# Editing a helical minibinder against an Actinomycetes lipoprotein

How can one small protein complement both a greasy segment and an acidic surface? The target, an Actinomycetes lipoprotein with a Yx(FWY)xxD motif, has a largely hydrophobic N-terminal stretch joined by a glycine- and serine-rich linker to a region rich in carboxylates. Nonpolar surfaces gain from burial, while charged and polar groups need partners to replace the water they lose.

Target sequence: MLSRFRKTAALAALVMAFTVTACSSPSGGAGGGSDDSGGGAYASPSEEASTPADDAGAAELMVADSSLGEVVVDGEGMTLYMFDKDTQGSGASSCTGECLTNWPPLTTDGTPTLDGVTGEVGTITTADGSTQVTLNGWPLYYFAGDAAAGDVNGQGVGGVWWVLTSAGERMAG

The starting binder, with 74 residues and two helices: HHEEEKEEEIEEIIIEIYIVIYLYIILEMKYKIIMRALKGASKRMRRRATRIYYRLRRLLIKRYRKLMAELAAL

Backbone model:
Amino acid sequence: MLSRFRKTAALAALVMAFTVTACSSPSGGAGGGSDDSGGGAYASPSEEASTPADDAGAAELMVADSSLGEVVVDGEGMTLYMFDKDTQGSGASSCTGECLTNWPPLTTDGTPTLDGVTGEVGTITTADGSTQVTLNGWPLYYFAGDAAAGDVNGQGVGGVWWVLTSAGERMAG
Amino acid sequence: HHEEEKEEEIEEIIIEIYIVIYLYIILEMKYKIIMRALKGASKRMRRRATRIYYRLRRLLIKRYRKLMAELAAL
């Protein structure tokens, strides 16, 4: 009884503590690197080393947990899909016209990067001249029916749209 | 009396579900605000923000599913 609300209250505290400051860098591990602190947490340069933005407009592919398991998402956490009617590795997308209204392509202005995703990332040129990201030769899309990060509402639509595993493979289901 | 006790337990679970949903909405809003504030920041900072967001989101979804299972068991 009393522990039920304790767990929810702990989650509330964690959500409220999520701020821009929490993302910049926690100073090394808490505790006492009194031993010149350089013994571990300090030896490398400060966490403030900023590298130049490599590709400021480049798409990022990441892995996130979902109700379907681990799925490939973009850098803002929006779920990405593949289309069964595409031909893997063909260099072309079969989703055209009204299809693109519901399934916008994932585009990039630079070399896409991977975080937790295995497989071969690539690009193709769409009919309108945009550069669409591929993973293992599959062009990647959003679903217009997804409203927020973590939505997987496109899974199984029409029997031809599927999320991808962290290895960049079709997740049927 | 027994129906009243079961009804109270159901109400407590439903209240907690609403709280978790509210936290999820807050988390989504904070993530959007943080990512806009980090526009132009390094990829490391943006990636870290996204990892923190996904960790918290996963915890909230797990809590939500547990509460829904408890409700279904009544």

All structures here are computed, and every effect on binding comes from calculation rather than experiment. The starting design, which has no reliable placement on the target, serves as the current lead until a variant surpasses it.

## 1. E28I/L60Y

Carrying E28I/L60Y, the binder is predicted to attach less firmly. Helix 1 trades a carboxylate for a branched hydrocarbon, and helix 2 trades leucine for a bulkier phenol. Neither design docks convincingly, so contacts cannot explain the loss. Both edits are dropped.

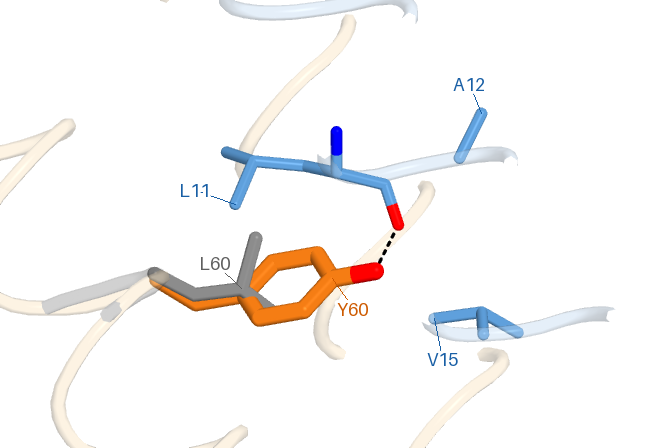
L60Y near target L11, A12 and V15, with the old binder laid onto the new pose; in close-ups, old side chains are gray, new ones orange and target residues blue. The close-ups each come from a single predicted structure, whose polar contacts are dashed; the text follows the consensus of the predictions, so the two can differ.

## 2. L27F/R51I

In the model, the L27F/R51I variant seems to bind less strongly than the current lead. Helix 1 gains an aromatic ring and helix 2 loses a positive charge. The added hydrophobicity yields no definite binding mode, and the lead stays.

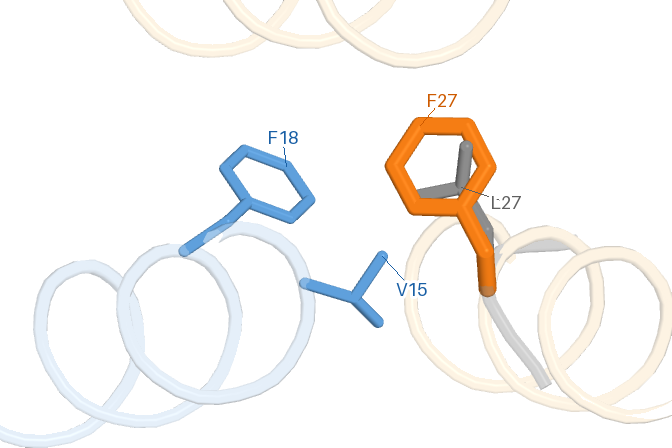
L27F near target V15 and F18, with the old binder laid onto the new pose.

## 3. R48I/Y53E

For R48I/Y53E, predicted binding is lower. Helix 2 loses a cation and swaps an aromatic ring for an anion. That might suit an acidic target poorly, but there is no trustworthy pose to check this against. Neither edit is kept.

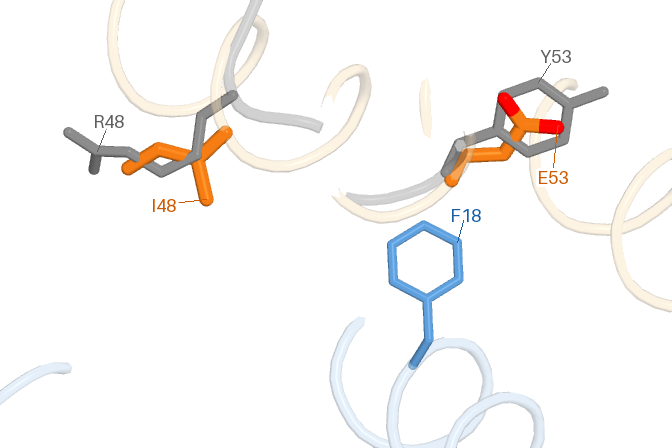
R48I/Y53E with target F18, the old binder superimposed on the new pose.

## 4. M45A/R57H

Computed binding with M45A/R57H holds about level. Both edits shorten helix 2 side chains, and histidine is mostly neutral where arginine is charged. The binder's placement remains uncertain, and the lead is unchanged.

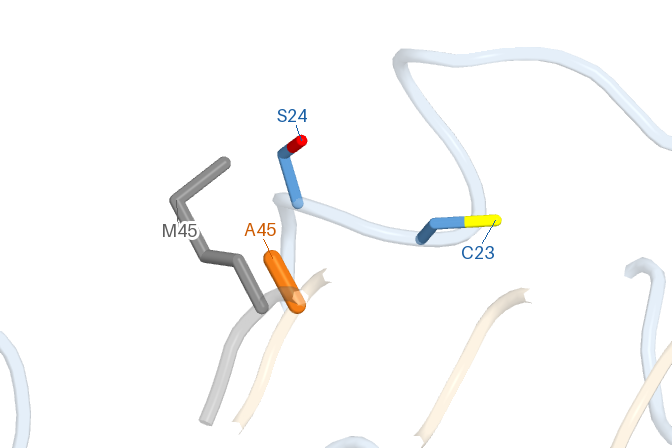
M45A near target C23 and S24.

## 5. L23K/K30Y

With L23K/K30Y, the binder is expected to attach less firmly. Helix 1 gains a charge at a formerly nonpolar position and loses one about two turns along. Net charge is conserved, so side-chain location or shape presumably matters, though no dependable contacts show how. The pair is discarded.

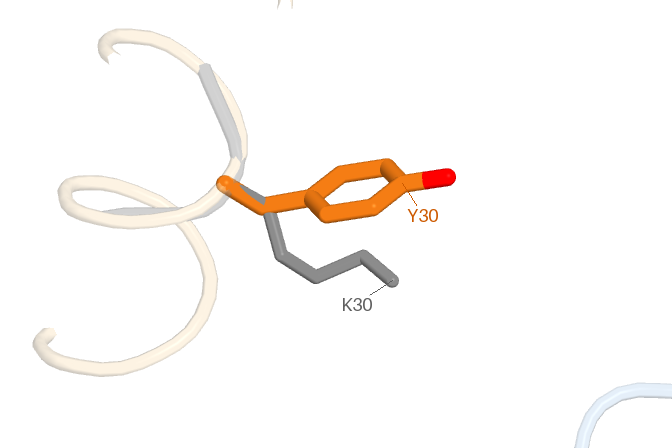
K30Y, with the old binder laid onto the new pose and no target residue close enough to draw.

## 6. M45A/R48I

The M45A/R48I variant appears, by calculation, to bind about as strongly as the current lead, which stays. Both helix 2 positions take shorter aliphatic side chains, and docking remains unresolved. Since R48I is tolerated here, Y53E becomes the likelier liability in variant 3, although it is not tested alone.

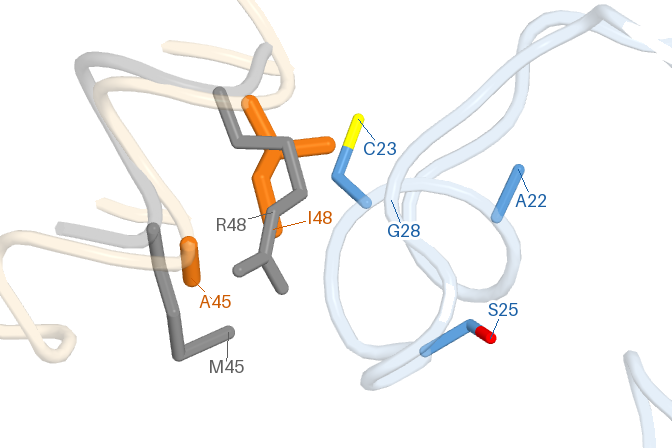
M45A/R48I near target A22, C23, S25 and G28, with the old binder overlaid on the new pose.

## 7. K43A/R48E

For K43A/R48E, modelled binding is steady. The start of helix 2 loses two positive charges and gains a negative one. This argues against net charge alone explaining variant 3, though there is still no settled interface to inspect. The edits are not retained.

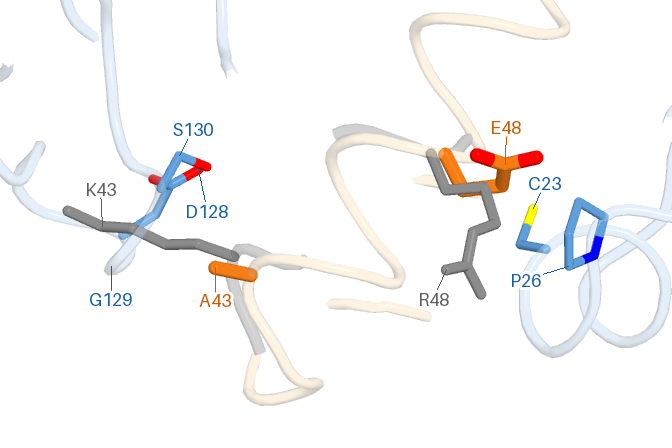
K43A/R48E with target C23, P26, D128, G129 and S130, the old binder laid onto the new pose.

## 8. E16R/R44K

Predicted binding with E16R/R44K worsens. One edit reverses a charge on helix 1, and the other replaces a helix 2 guanidinium with an amine, which offers fewer hydrogen bonds. The geometry is too uncertain to assign a cause, and the starting design remains the lead.

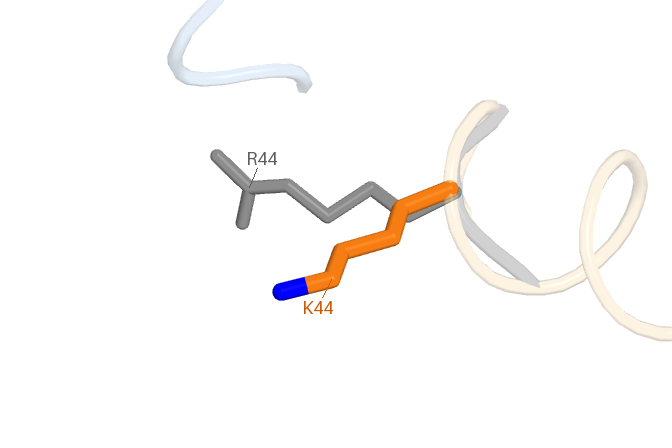
R44K, with the old binder overlaid on the new pose and no target residue near enough to show.

## 9. K43G/R58F

Carrying K43G/R58F, the binder is predicted to attach more firmly, and it now takes a well-defined pose. On helix 2, binder F58 rests against the target loop residues A144 and G145. Such small residues leave backbone exposed, plausibly giving a ring a flat place to lie. Binder G43, at the start of that helix, only grazes target D54, D55 and G57.

Glycine may ease the turn between the helices or make room for the target, so the gain cannot be assigned to phenylalanine alone. This variant becomes the current lead.

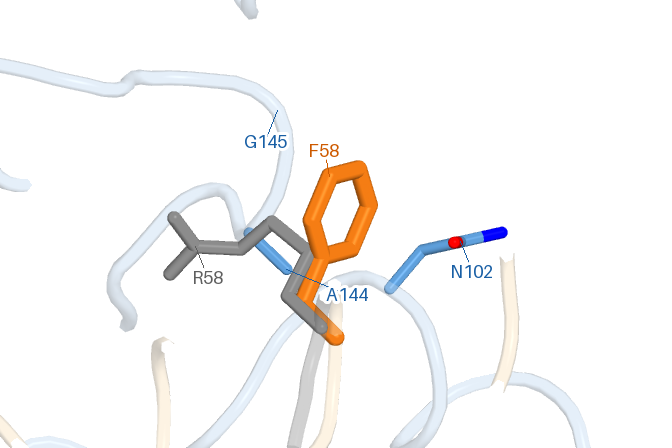
R58F near target N102, A144 and G145, with the old binder laid onto the new pose.

## 10. I19M/K39R

The I19M/K39R variant seems, in the model, to bind about as strongly as the current lead. On helix 1, binder I19 lies against target T8, and the longer methionine also reaches target F5. Binder position 39, in the loop, makes no lasting contact as either lysine or arginine. The extra reach brings no evident benefit, perhaps because ordering a flexible side chain has a cost. The lead stays.

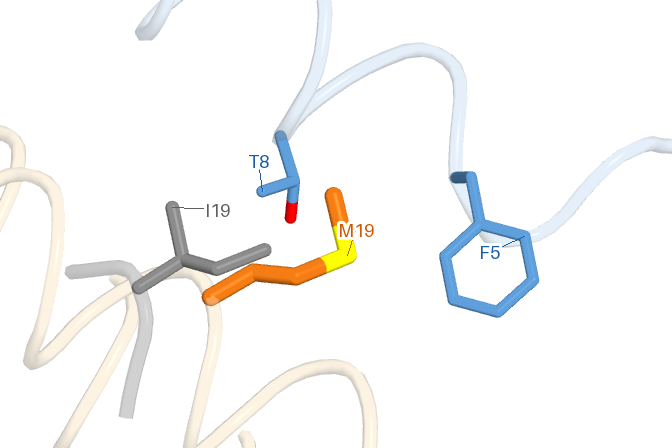
I19M beside target F5 and T8.

## 11. K30Y/S42N

For K30Y/S42N, computed binding is lower. Binder K30, on helix 1, hydrogen-bonds to the backbone of target V15, M16 and F18 and leans on F18. Tyrosine gives up these interactions to lie against target T19 and A22, while binder I34 also gains contact with A22. In the binder loop, S42 brushes target D55, and N42 just as lightly brushes target A56.

Lysine's ammonium group probably caps exposed carbonyls at the end of the target helix, which a phenol does poorly. Variant 5 also contains K30Y and fares worse, but both have a second edit. Neither edit is carried forward.

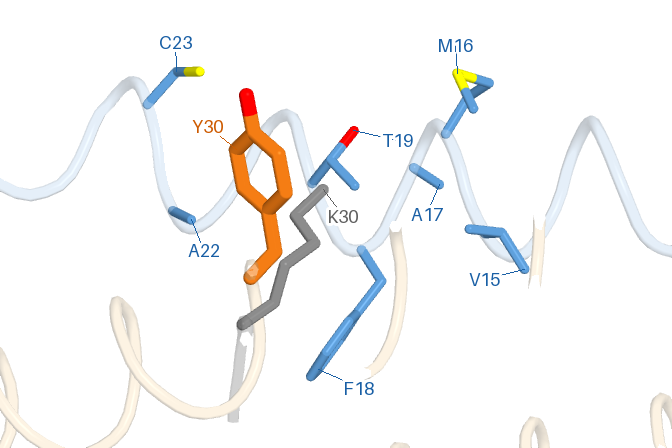
K30Y among target V15, M16, A17, F18, T19, A22 and C23.

## 12. T50V/R51W

Modelled binding with T50V/R51W worsens sharply, and the defined pose is lost. In the lead's helix 2, T50 has no persistent target contact, while R51 forms a salt bridge with target E76 and rests on target M78. Tryptophan cannot supply the charge, and its rigid ring may not fit where arginine bends. Valine could also affect the binder's own packing. The pair is rejected.

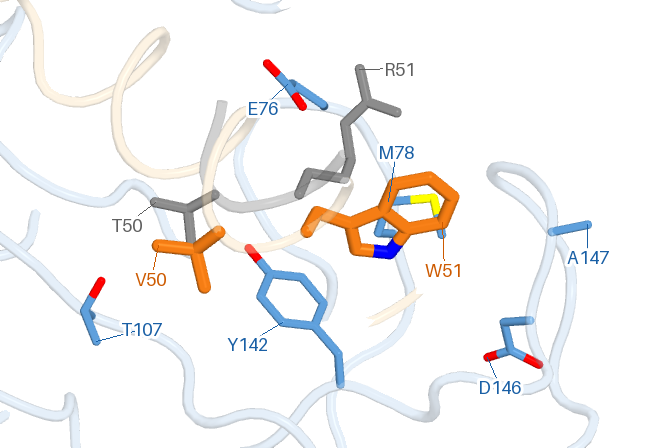
T50V/R51W with target E76, M78, T107, Y142, D146 and A147.

## 13. R55H/R57H

With R55H/R57H, the binder is expected to attach far more firmly. On helix 2, binder R55 simply lies against target A147. H55 keeps that contact and adds hydrogen bonds to the backbone of target A144 and D146. Binder position 57 stays peripheral, skimming target L100 and T101 as arginine and only T101 as histidine.

Elsewhere, binder I26 picks up target V15 and binder F58 picks up target F143. Binder R51 loses its salt bridge with target E76, which suggests that losing this bridge does not by itself explain variant 12.

The compact imidazole at binder position 55 may let the helix sit closer to the target loop. The contacts point to that edit, but the two are not separated here. Both enter the current lead.

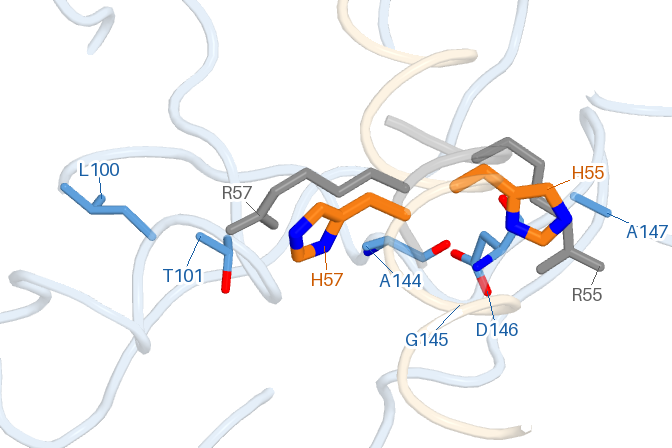
R55H/R57H with target L100, T101, A144, G145, D146 and A147.

## 14. L27F/R46Q

By prediction, the L27F/R46Q variant binds much less strongly than the current lead. On helix 2, binder R46 forms a salt bridge with target D109, whereas neutral Q46 finds no stable partner. On helix 1, binder L27 touches target F18, and the larger F27 touches target V15 as well.

Other helix 1 contacts shift. Binder I13, K30 and I34 gain packing against target R4, T19 and A22, respectively. However, binder I26 loses target V15 and M16, and binder K30 loses its hydrogen bond to the V15 backbone. The ring may displace well-fitted neighbours, consistent with variant 2, but the missing charge pair could matter as much. The lead stands.

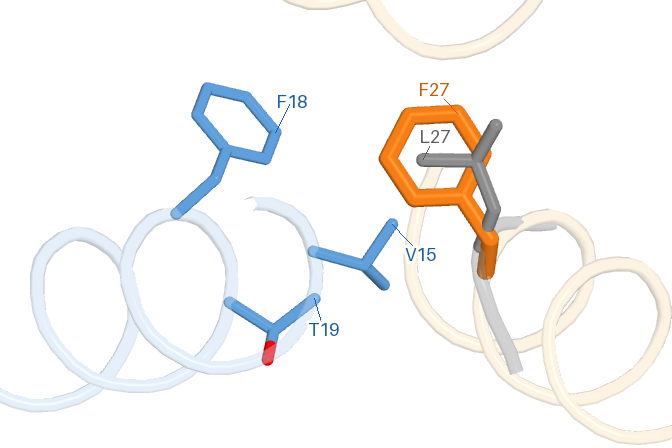
L27F beside target V15, F18 and T19.

## 15. R47T/F58R

For R47T/F58R, predicted binding is far lower, and the binder no longer docks reliably. In the lead, binder R47 hydrogen-bonds to the backbone of target G57 and A58 and lies against target A59, while binder F58 covers target F143, A144 and G145. Threonine is probably too short to replace those bonds, and restoring arginine at binder position 58 removes the aromatic packing. Either helix 2 edit could be responsible, and neither is kept.

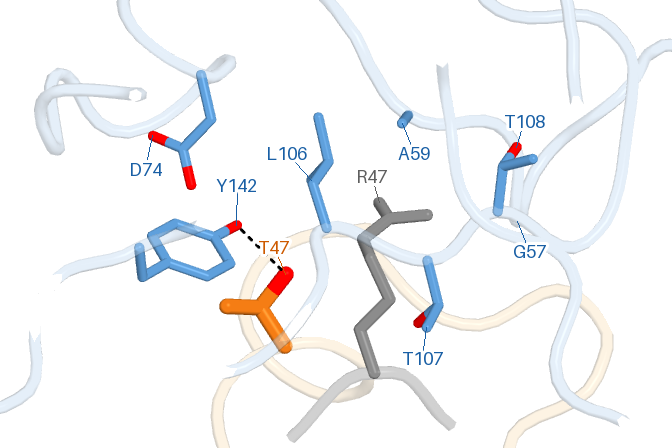
R47T with target G57, A59, D74, L106, T107, T108 and Y142.

## What this target wants from a binder

The best design is variant 13, which carries K43G/R55H/R57H/R58F and is predicted to bind far more strongly than the start.

Final sequence: HHEEEKEEEIEEIIIEIYIVIYLYIILEMKYKIIMRALKGASGRMRRRATRIYYHLHFLLIKRYRKLMAELAAL

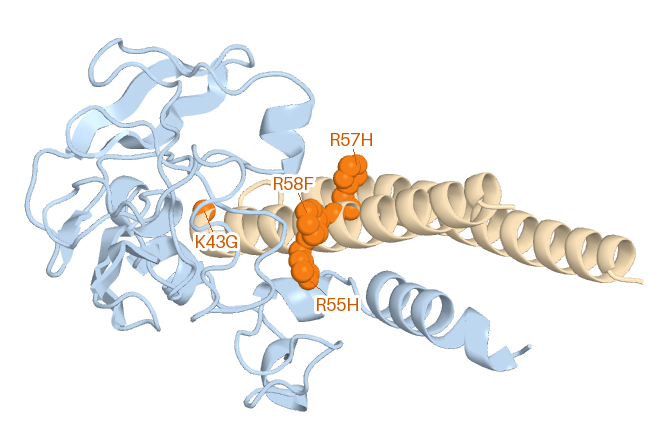
The final complex, with the target pale blue, the binder pale orange and the side chains that differ from the start as orange spheres.

At the target loop from F143 to A147, the predictions favor an aromatic ring at binder position 58 and a compact hydrogen-bonding side chain, histidine, at 55. Binder G43 and H57 accompany these gains but make little contact, and their own contributions are unresolved.

Along the target's N-terminal helix and the loop after it, the modelled interface is mostly nonpolar. Binder L23, I26, L59 and L60 cover the helix, while binder L27, Y31, I34, I52, Y53 and L56 surround target F18. Polar contacts flank this patch: binder K30 bonds to the backbone at the helix end, and binder E16 and E70 pair with target R4.

Toward the acidic region, the favored design presents long cationic side chains. Binder R44, R46 and R48 pair with target E60, D109 and E76, respectively, while binder R47 reaches target backbone and binder R51 rests on target M78. These roles come from modelled contacts and paired edits, so none is established individually.

The predictions disfavor variants that put bulky aromatics at binder positions 27, 30 or 51, shorten the arginines at 46 or 47, or remove the ring at 58. Extra packing appears to be a poor trade when it comes at the expense of backbone hydrogen bonds.